Biochemist: Which surface of the target, a Bacillaceae 5-hydroxyisourate hydrolase, does this 83-residue minibinder cover?

The target sequence is: MQQVTKVRSKIRRKRQLQQNQWGGLSTHVLDEVKGKPAPNVKVKVYRVNEEGKMKYLHTAKTDKEGRVGSLLTPKEMKEGTYEIHFFIGDYFDKQGTKGADEFLDEVPLRFKVTDSKQHYHVPIVAAPGGYSTYHGS

The starting binder is: GEEILDVNMLFKGKLVPSRVVIKREGDRYIFTWTARLARSMESFVKENLEELMERLENVMRFIAIDLGIEPRLVEVRAEIIIE

The two are predicted to dock like this:
């Protein structure tokens, strides 16, 4: 029995481009109460200077899958300190979630970019009373 | 391949730092979660272990979704080390 294997270079190149995207900032928000992605969550991003002063850069909303694929583009990324503010209190309030206006409002996550050519993904798993985040090592 | 994530969980007002090692084994994925906590956390962990494990399962499910992994293909292994 003869097997003919065809290697599709287009598929390989598409996967390499997606995996090798240089720079940029993305996020993903999960609604821990529902166990599902959190759409329409407002997210603001700031750059923090050496004195701790914050400069507003961008506002976005998560899509129907709870993602913002490009909070900052590769060209916008520079080495430095950034802070992402997730407006989870407003989200949970609009969902009618119990406890929405009682504790967490705007959740800040501060992180460092040490290689502006690397892609940074800064997700959050959120509930009205707590959150979790993670990043690659 | 193997992927390693540093995970920070804010749980009942305390930060629980941890690490997840993700390995593919055949058609399934093994998420090995490990937390190394100070001895001062021992009572907190013991008093809240069931709730902490429920929170862990939720976070592991989200990590799978974020990475495009079907959650039903994930096996979670958990270890807490008090030192």
């Amino acid at each position: 029995m003869q097997q003919v294997t065809k290697v599709r270079s287009k598929i390989r190149r598409k996967r390499q481009l997606q995996q090798n995207q240089w720079g940029g900032l993305s996020t993903h928000v999960l609604d821990e109460v529902k166990g599902k992605p959190a759409p329409n969550v407002k997210v603001k991003v700031y750059r923090v200077n050496e004195e701790g002063k914050m400069k507003y850069l961008h506002t976005a909303k998560t899509d129907k899958e709870g993602r913002v694929g490009s909070l900052l583009t590769p060209k916008e990324m520079k080495e430095g300190t950034y802070e992402i503010h997730f407006f989870i209190g407003d989200y949970f309030d609009k969902q009618g979630t119990k406890g929405a206006d009682e504790f967490l409002d705007e959740v800040p996550l501060r992180f460092k970019v040490t290689d502006s050519k690397q892609h940074y993904h800064v997700p959050i798993v959120a509930a009205p009373g707590g959150y979790s985040t993670y990043h690659g090592s | 391949g193997e992927e390693i994530l540093d995970v920070n969980m804010l749980f009942k007002g305390k930060l629980v730092p941890s690490r997840v090692v993700i390995k593919r084994e055949g058609d399934r994925y093994i998420f090995t979660w490990t937390a190394r906590l100070a001895r001062s956390m021992e009572s907190f962990v013991k008093e809240n272990l069931e709730e902490l494990m429920e929170r862990l399962e939720n976070v592991m499910r989200f990590i799978a979704i974020d990475l495009g992994i079907e959650p039903r293909l994930v096996e979670v292994r958990a270890e807490i080390i008090i030192e």

Structural biologist: It covers the edge and face of a beta sheet. The binder's first strand pairs with the target's backbone from Tyr131 to Ser137, while its first helix lies across target Leu30, Val125 and Tyr134, with salt bridges to Glu32 and Arg67. All structures and outcomes here are computed, and none has been measured experimentally.

Biochemist: What does R55D/V59I/R61K do in the helix?

Structural biologist: Predicted binding is weaker. Binder Arg55 forms a salt bridge with target Glu32 and hydrogen bonds to Ser132 and the Tyr131 backbone; aspartate instead puts a negative charge beside Glu32. Repulsion plausibly outweighs binder Ile59's fuller contact with Ser132, although position 61 also loses a glancing touch on target Gly35.

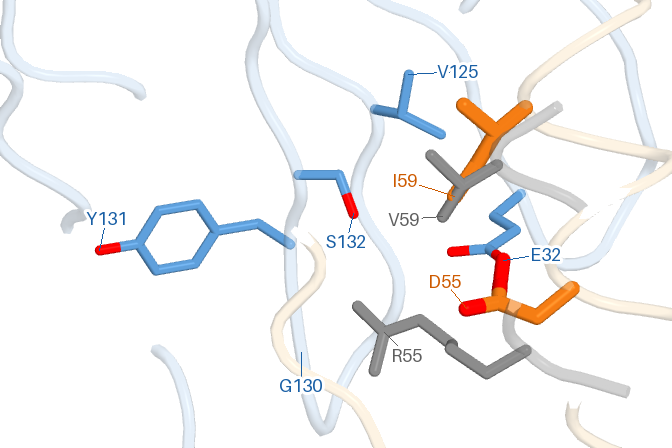
R55D and V59I near target Glu32 and Ser132, with old side chains gray, new ones orange and target residues blue. Only one of the repeated predictions is pictured each time, with dashes for its possible hydrogen bonds; a bond that most other predictions lack is treated as absent in the text.

Biochemist: And L5V, in the strand?

Structural biologist: The calculation disfavors it. Both side chains meet target Tyr134, but the binder moves, perhaps to accommodate valine's shorter reach.

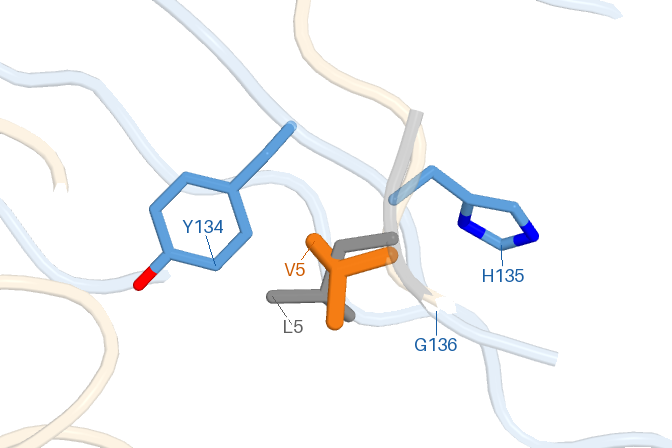
L5V beside target Tyr134, His135 and Gly136.

Biochemist: How about E3Q/L10H in the same strand?

Structural biologist: This variant is favored and becomes the parent, the design on which further substitutions are made. Position 3 has no lasting target contact either way, and binder His10 keeps leucine's backbone pairing and packing with target Tyr131. The binder resettles, and its Arg55 loses the hydrogen bond to target Ser132. These contacts don't explain the gain.

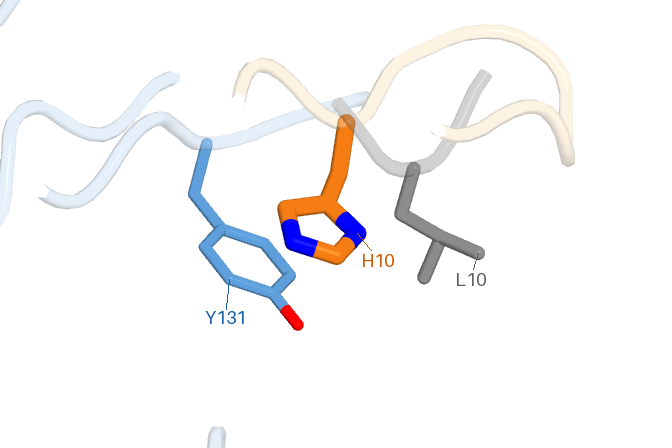
L10H next to target Tyr131.

Biochemist: What happens with D66Q in the helix?

Structural biologist: It weakens predicted binding. Glutamine keeps the hydrogen bonds to target His28, His121 and Tyr134, but loses the Arg67 salt bridge and some packing. That suggests the negative charge matters beyond hydrogen bonding alone.

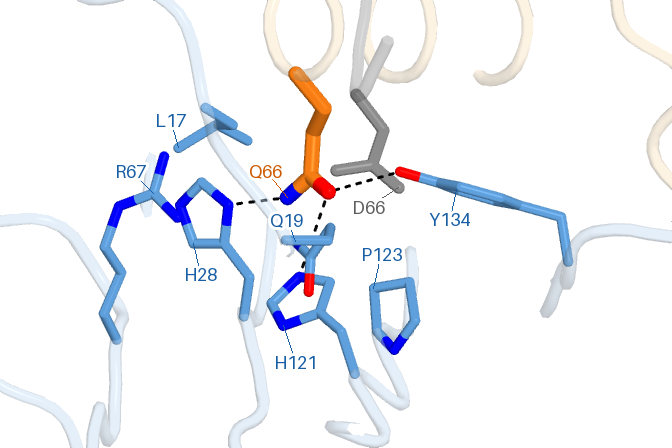
D66Q among target His28, Arg67, His121 and Tyr134.

Biochemist: And F62L, one helical turn away?

Structural biologist: Predicted binding is stronger, making this the parent. Leucine retains phenylalanine's contacts with target Leu30 and Val125 and adds Glu32, Gly35 and Lys36. The smaller side chain seems to let the helix seat differently: binder Ile65 now meets target Leu30, although binder Met9 and Asn58 lose contacts.

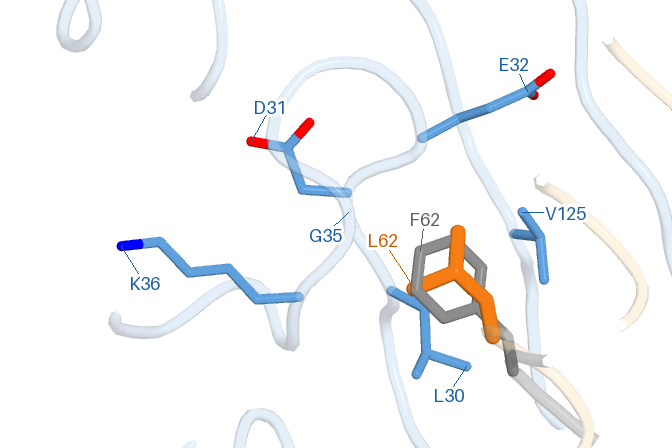
F62L amid target Leu30, Glu32, Gly35, Lys36 and Val125.

Biochemist: What does the charge reversal E54K do?

Structural biologist: The prediction is essentially unchanged, so the parent stays. Neither side chain at this helix position steadily engages the target, which may explain the indifference.

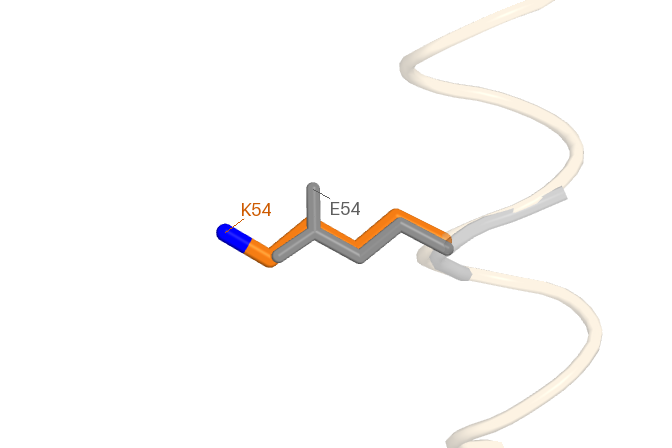
E54K, with no target residue close enough to draw.

Biochemist: What about R55P/L62F/D66E?

Structural biologist: It is strongly disfavored. Proline removes the salt bridge to target Glu32 and tends to disrupt helices. Binder Phe62 trades target Glu32, Gly35 and Lys36 for His28 and Tyr134, while Glu66 keeps aspartate's side-chain partners but loses its packing. Any of the three could contribute.

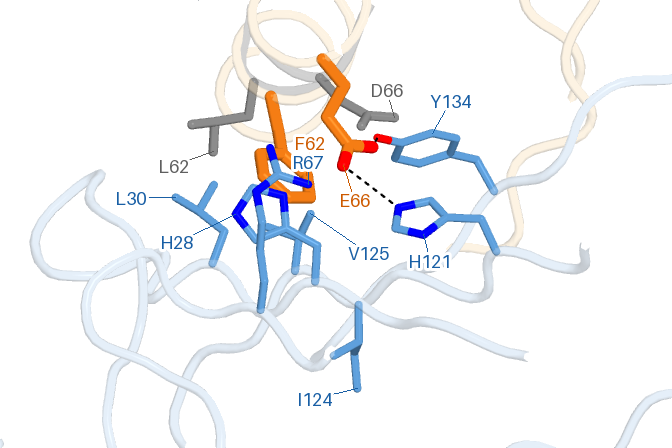
D66E and L62F near target His28, Arg67 and Tyr134, with the old binder laid onto the new pose.

Biochemist: How does N8T/M9S/L62I fare?

Structural biologist: Binding is predicted to weaken. Binder Thr8 preserves backbone pairing with target Thr133, and Ser9 gains a hydrogen bond to target Ser132. However, binder Ile62 loses target Lys36. Branching close to the backbone may fit less well here, though that change isn't isolated.

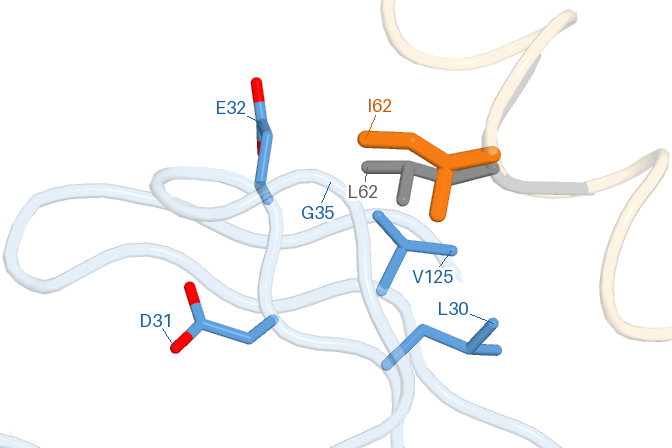
L62I near target Leu30, Gly35 and Val125, with the old binder laid onto the new pose.

Biochemist: And L56M/I65V/P71A?

Structural biologist: The calculation favors it, and all three substitutions enter the parent. Binder Val65 touches target Leu30 and Pro37 as isoleucine does, while helix position 56 and loop position 71 make no consistent target contact. Binder Val59 gains contact with target Ser132, and Arg55 loses target Gly130. Subtle repacking is possible, but no single substitution can take the credit.

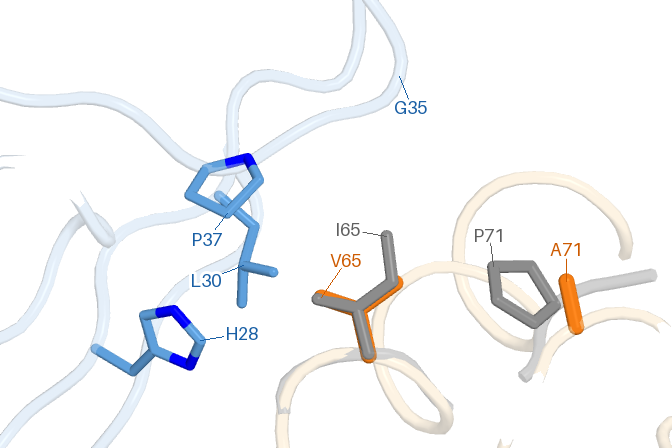
I65V and P71A, shown with target Leu30 and Pro37.

Biochemist: What does L62F do alone on this parent?

Structural biologist: Predicted binding is much weaker. The ring again contacts target His28 and Tyr134 in place of Glu32, Gly35 and Lys36, and binder Val65 loses target Leu30 and Pro37. This isolates the preference for leucine, and suggests that the ring's bulk displaces the neighboring part of the helix.

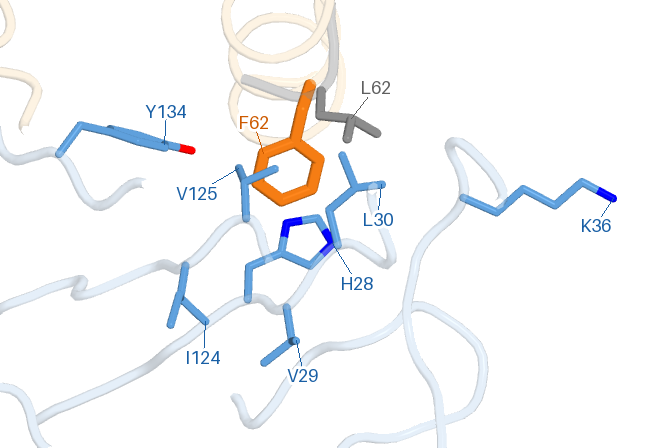
L62F among target His28, Leu30, Val125 and Tyr134.

Biochemist: How about I4V/D6E/L62Q?

Structural biologist: The calculation strongly disfavors it. Strand pairing survives, but binder Glu6 lacks aspartate's hydrogen bond to target Ser137. Binder Gln62 bonds to the target's Gly35 backbone while losing Lys36. Placing a polar amide against target Leu30 and Val125 may cost more than that bond repays.

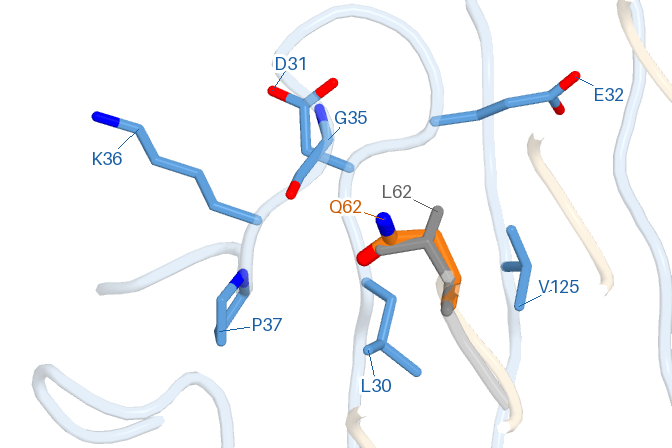
L62Q beside target Leu30, Gly35 and Val125.

Biochemist: And I4N/N8Y?

Structural biologist: It comes out about level and isn't kept. Both positions retain their backbone bonds, to target Ser137 and Thr133 respectively, though binder Asp6 loses its Ser137 hydrogen bond. Pairing through the main chain probably explains why such different side chains are tolerated.

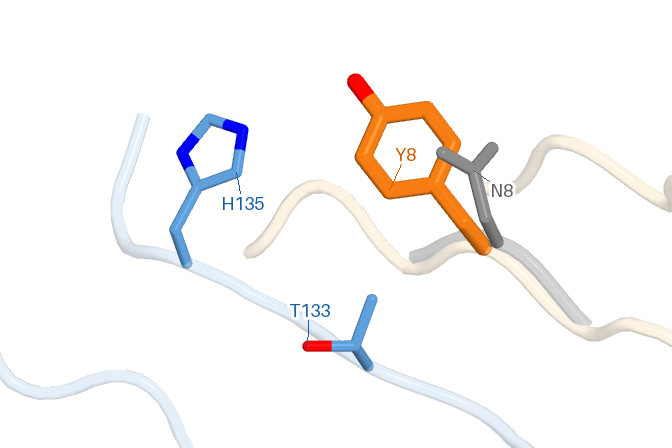
N8Y near target Thr133 and His135.

Biochemist: What comes of D6N/H10S/V65D?

Structural biologist: Predicted binding falls sharply. Binder Asn6 and Ser10 maintain the strand's contacts, whereas Asp65 loses target Pro37 and sets a charge against Leu30. Carboxylates are costly to strip of water, so position 65 is the likeliest cause among the three.

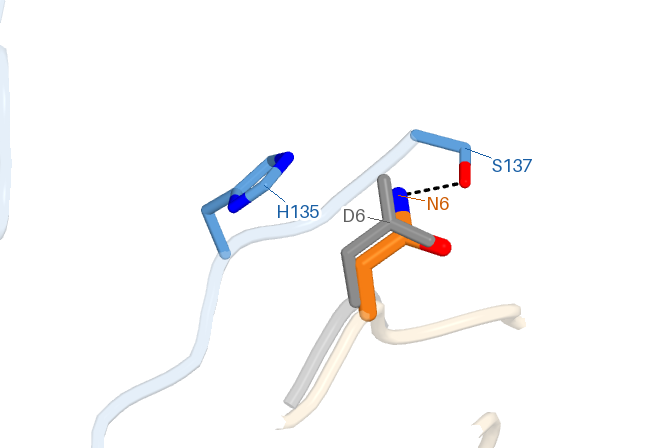
D6N beside target His135 and Ser137.

Biochemist: What about K12Q, in a loop?

Structural biologist: There is no appreciable predicted change, and the parent stands. The binder moves, but either side chain only grazes target Gly129.

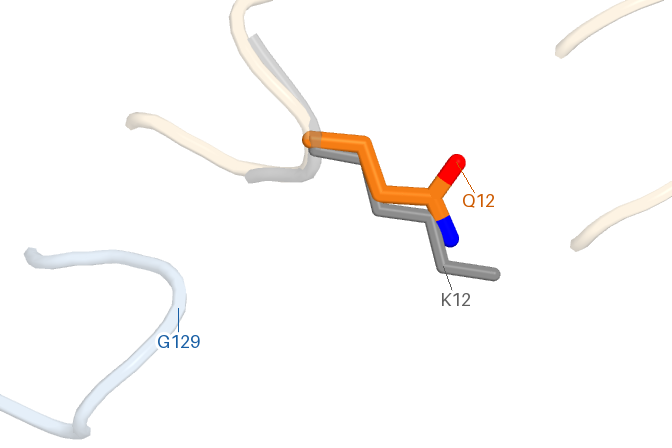
K12Q near target Gly129, with the old binder laid onto the new pose.

Biochemist: And D6N/V7M?

Structural biologist: That pair is disfavored. Binder Asn6 still bonds to target His135 and Ser137, and Met7, like valine, rests against target Tyr134. The losses lie elsewhere: binder Ile4, Val59 and Asp66 give up packing against target Ser137, Ser132 and Tyr134, respectively. Perhaps the longer methionine crowds the interface.

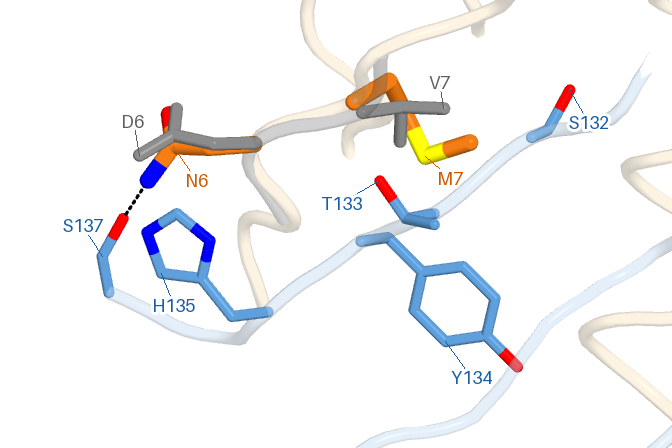
D6N and V7M along target Tyr134, His135 and Ser137.

Biochemist: How does L5V/N8R/I63L compare?

Structural biologist: Its predicted binding is weaker than the parent's. Binder positions 5 and 63 still meet target Tyr134, and Arg8 still pairs with target Thr133, but contacts with Ser137 thin out as the binder moves. L5V is suspect because it is also disfavored alone, in the starting design.

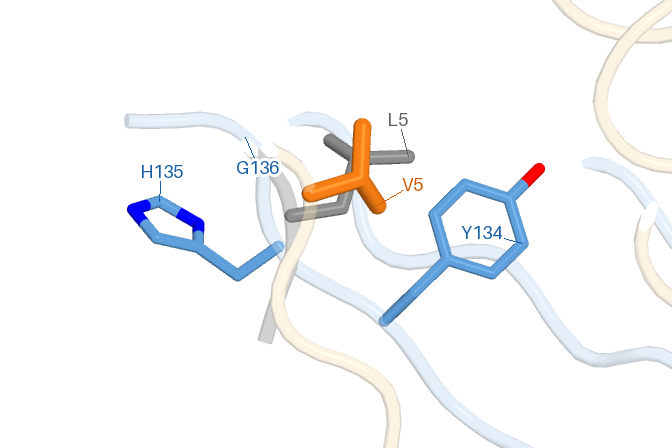
L5V alongside target Tyr134 and Gly136.

Biochemist: What happens with L5I/D6E/R55Y?

Structural biologist: It is disfavored by a wide margin. Binder Ile5 still touches target Tyr134, but Glu6 drops the hydrogen bond to target Ser137. Binder Tyr55 exchanges the salt bridge with target Glu32 for packing there and hydrogen bonds to Ser132. Those neutral contacts may be a poor replacement for the charge pair.

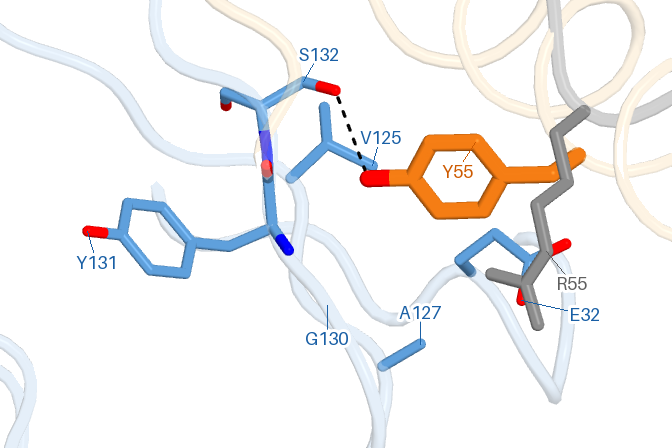
R55Y near target Glu32, Tyr131 and Ser132.

Biochemist: And D6T/N58R/L62Y?

Structural biologist: Binding is expected to be far weaker. Binder Arg58 gains a salt bridge to target Glu32, but Thr6 loses the bond to target Ser137. Binder Tyr62 bonds to the Glu32 backbone and loses target Lys36, while Val65 leaves target Leu30 and Pro37. That echoes phenylalanine, again suggesting that a ring at 62 is too bulky.

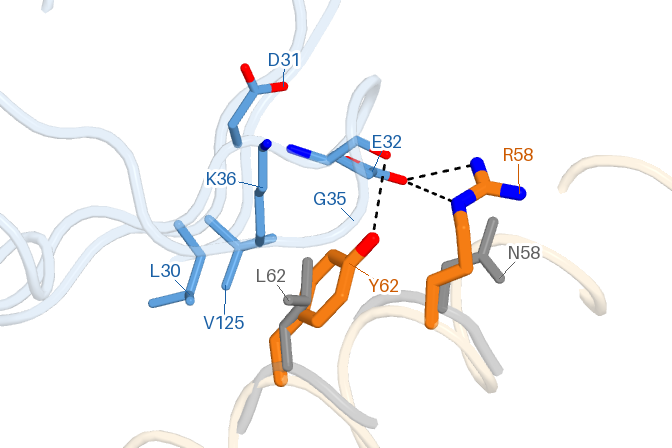
L62Y and N58R by target Leu30, Glu32 and Gly35.

Biochemist: What about L62I/V65A?

Structural biologist: The calculation heavily disfavors it. Binder Ile62 again misses target Lys36, and Ala65 no longer reaches target Leu30 or Pro37. The binder repositions, with its Leu5 leaving target Tyr134 and its Asp66 losing some contact with target His28 and Arg67. Together, the substitutions appear to undermine the helix's hydrophobic footing.

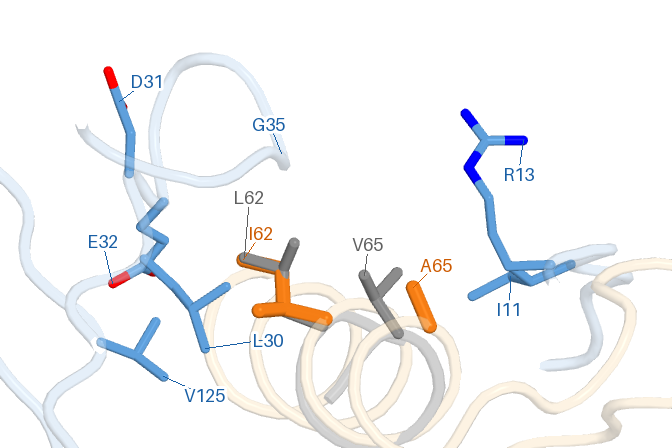
L62I and V65A near target Leu30, Gly35 and Val125, with the old binder laid onto the new pose.

Biochemist: Which design is best overall?

Structural biologist: The one carrying E3Q/L10H/L56M/F62L/I65V/P71A. Its predicted binding is much stronger than the starting design's, and its interface is modelled with confidence.

Its sequence is: GEQILDVNMHFKGKLVPSRVVIKREGDRYIFTWTARLARSMESFVKENLEELMERMENVMRLIAVDLGIEARLVEVRAEIIIE

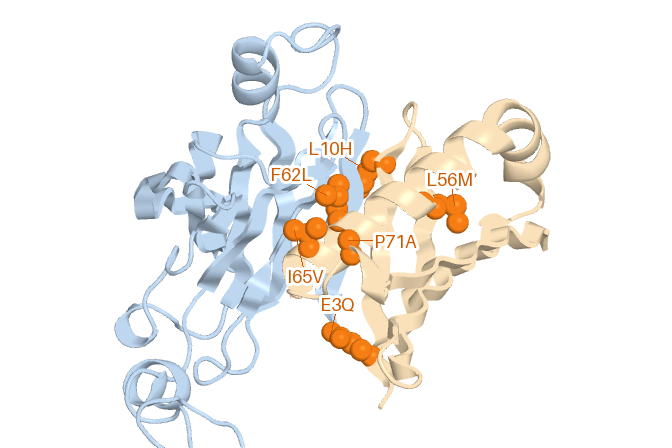
The whole final complex, with the target pale blue, the binder pale orange and side chains that differ from the start as orange spheres.

Biochemist: So what does this target want from a binder?

Structural biologist: The predictions favor a strand paired along the sheet's edge through binder positions 4, 6, 8 and 10, with side-chain latitude at 4 and 8. Hydrophobic binder residues Leu5, Val7 and Ile63 gather around target Tyr134.

On the helix, they favor leucine at 62 against target Leu30 and Val125, and a medium aliphatic residue such as valine at 65 against Leu30 and Pro37. Complementary charges flank that patch: binder Arg55 for target Glu32, and binder Asp66 for target Arg67 and the nearby histidines.

The clearest things to avoid are phenylalanine at 62, neutral glutamine at 66 and shortening Leu5 to valine, each disfavored alone. Variants with several substitutions also argue, less directly, against replacing Arg55, putting polar groups at 62 or 65, and trimming 65 to alanine.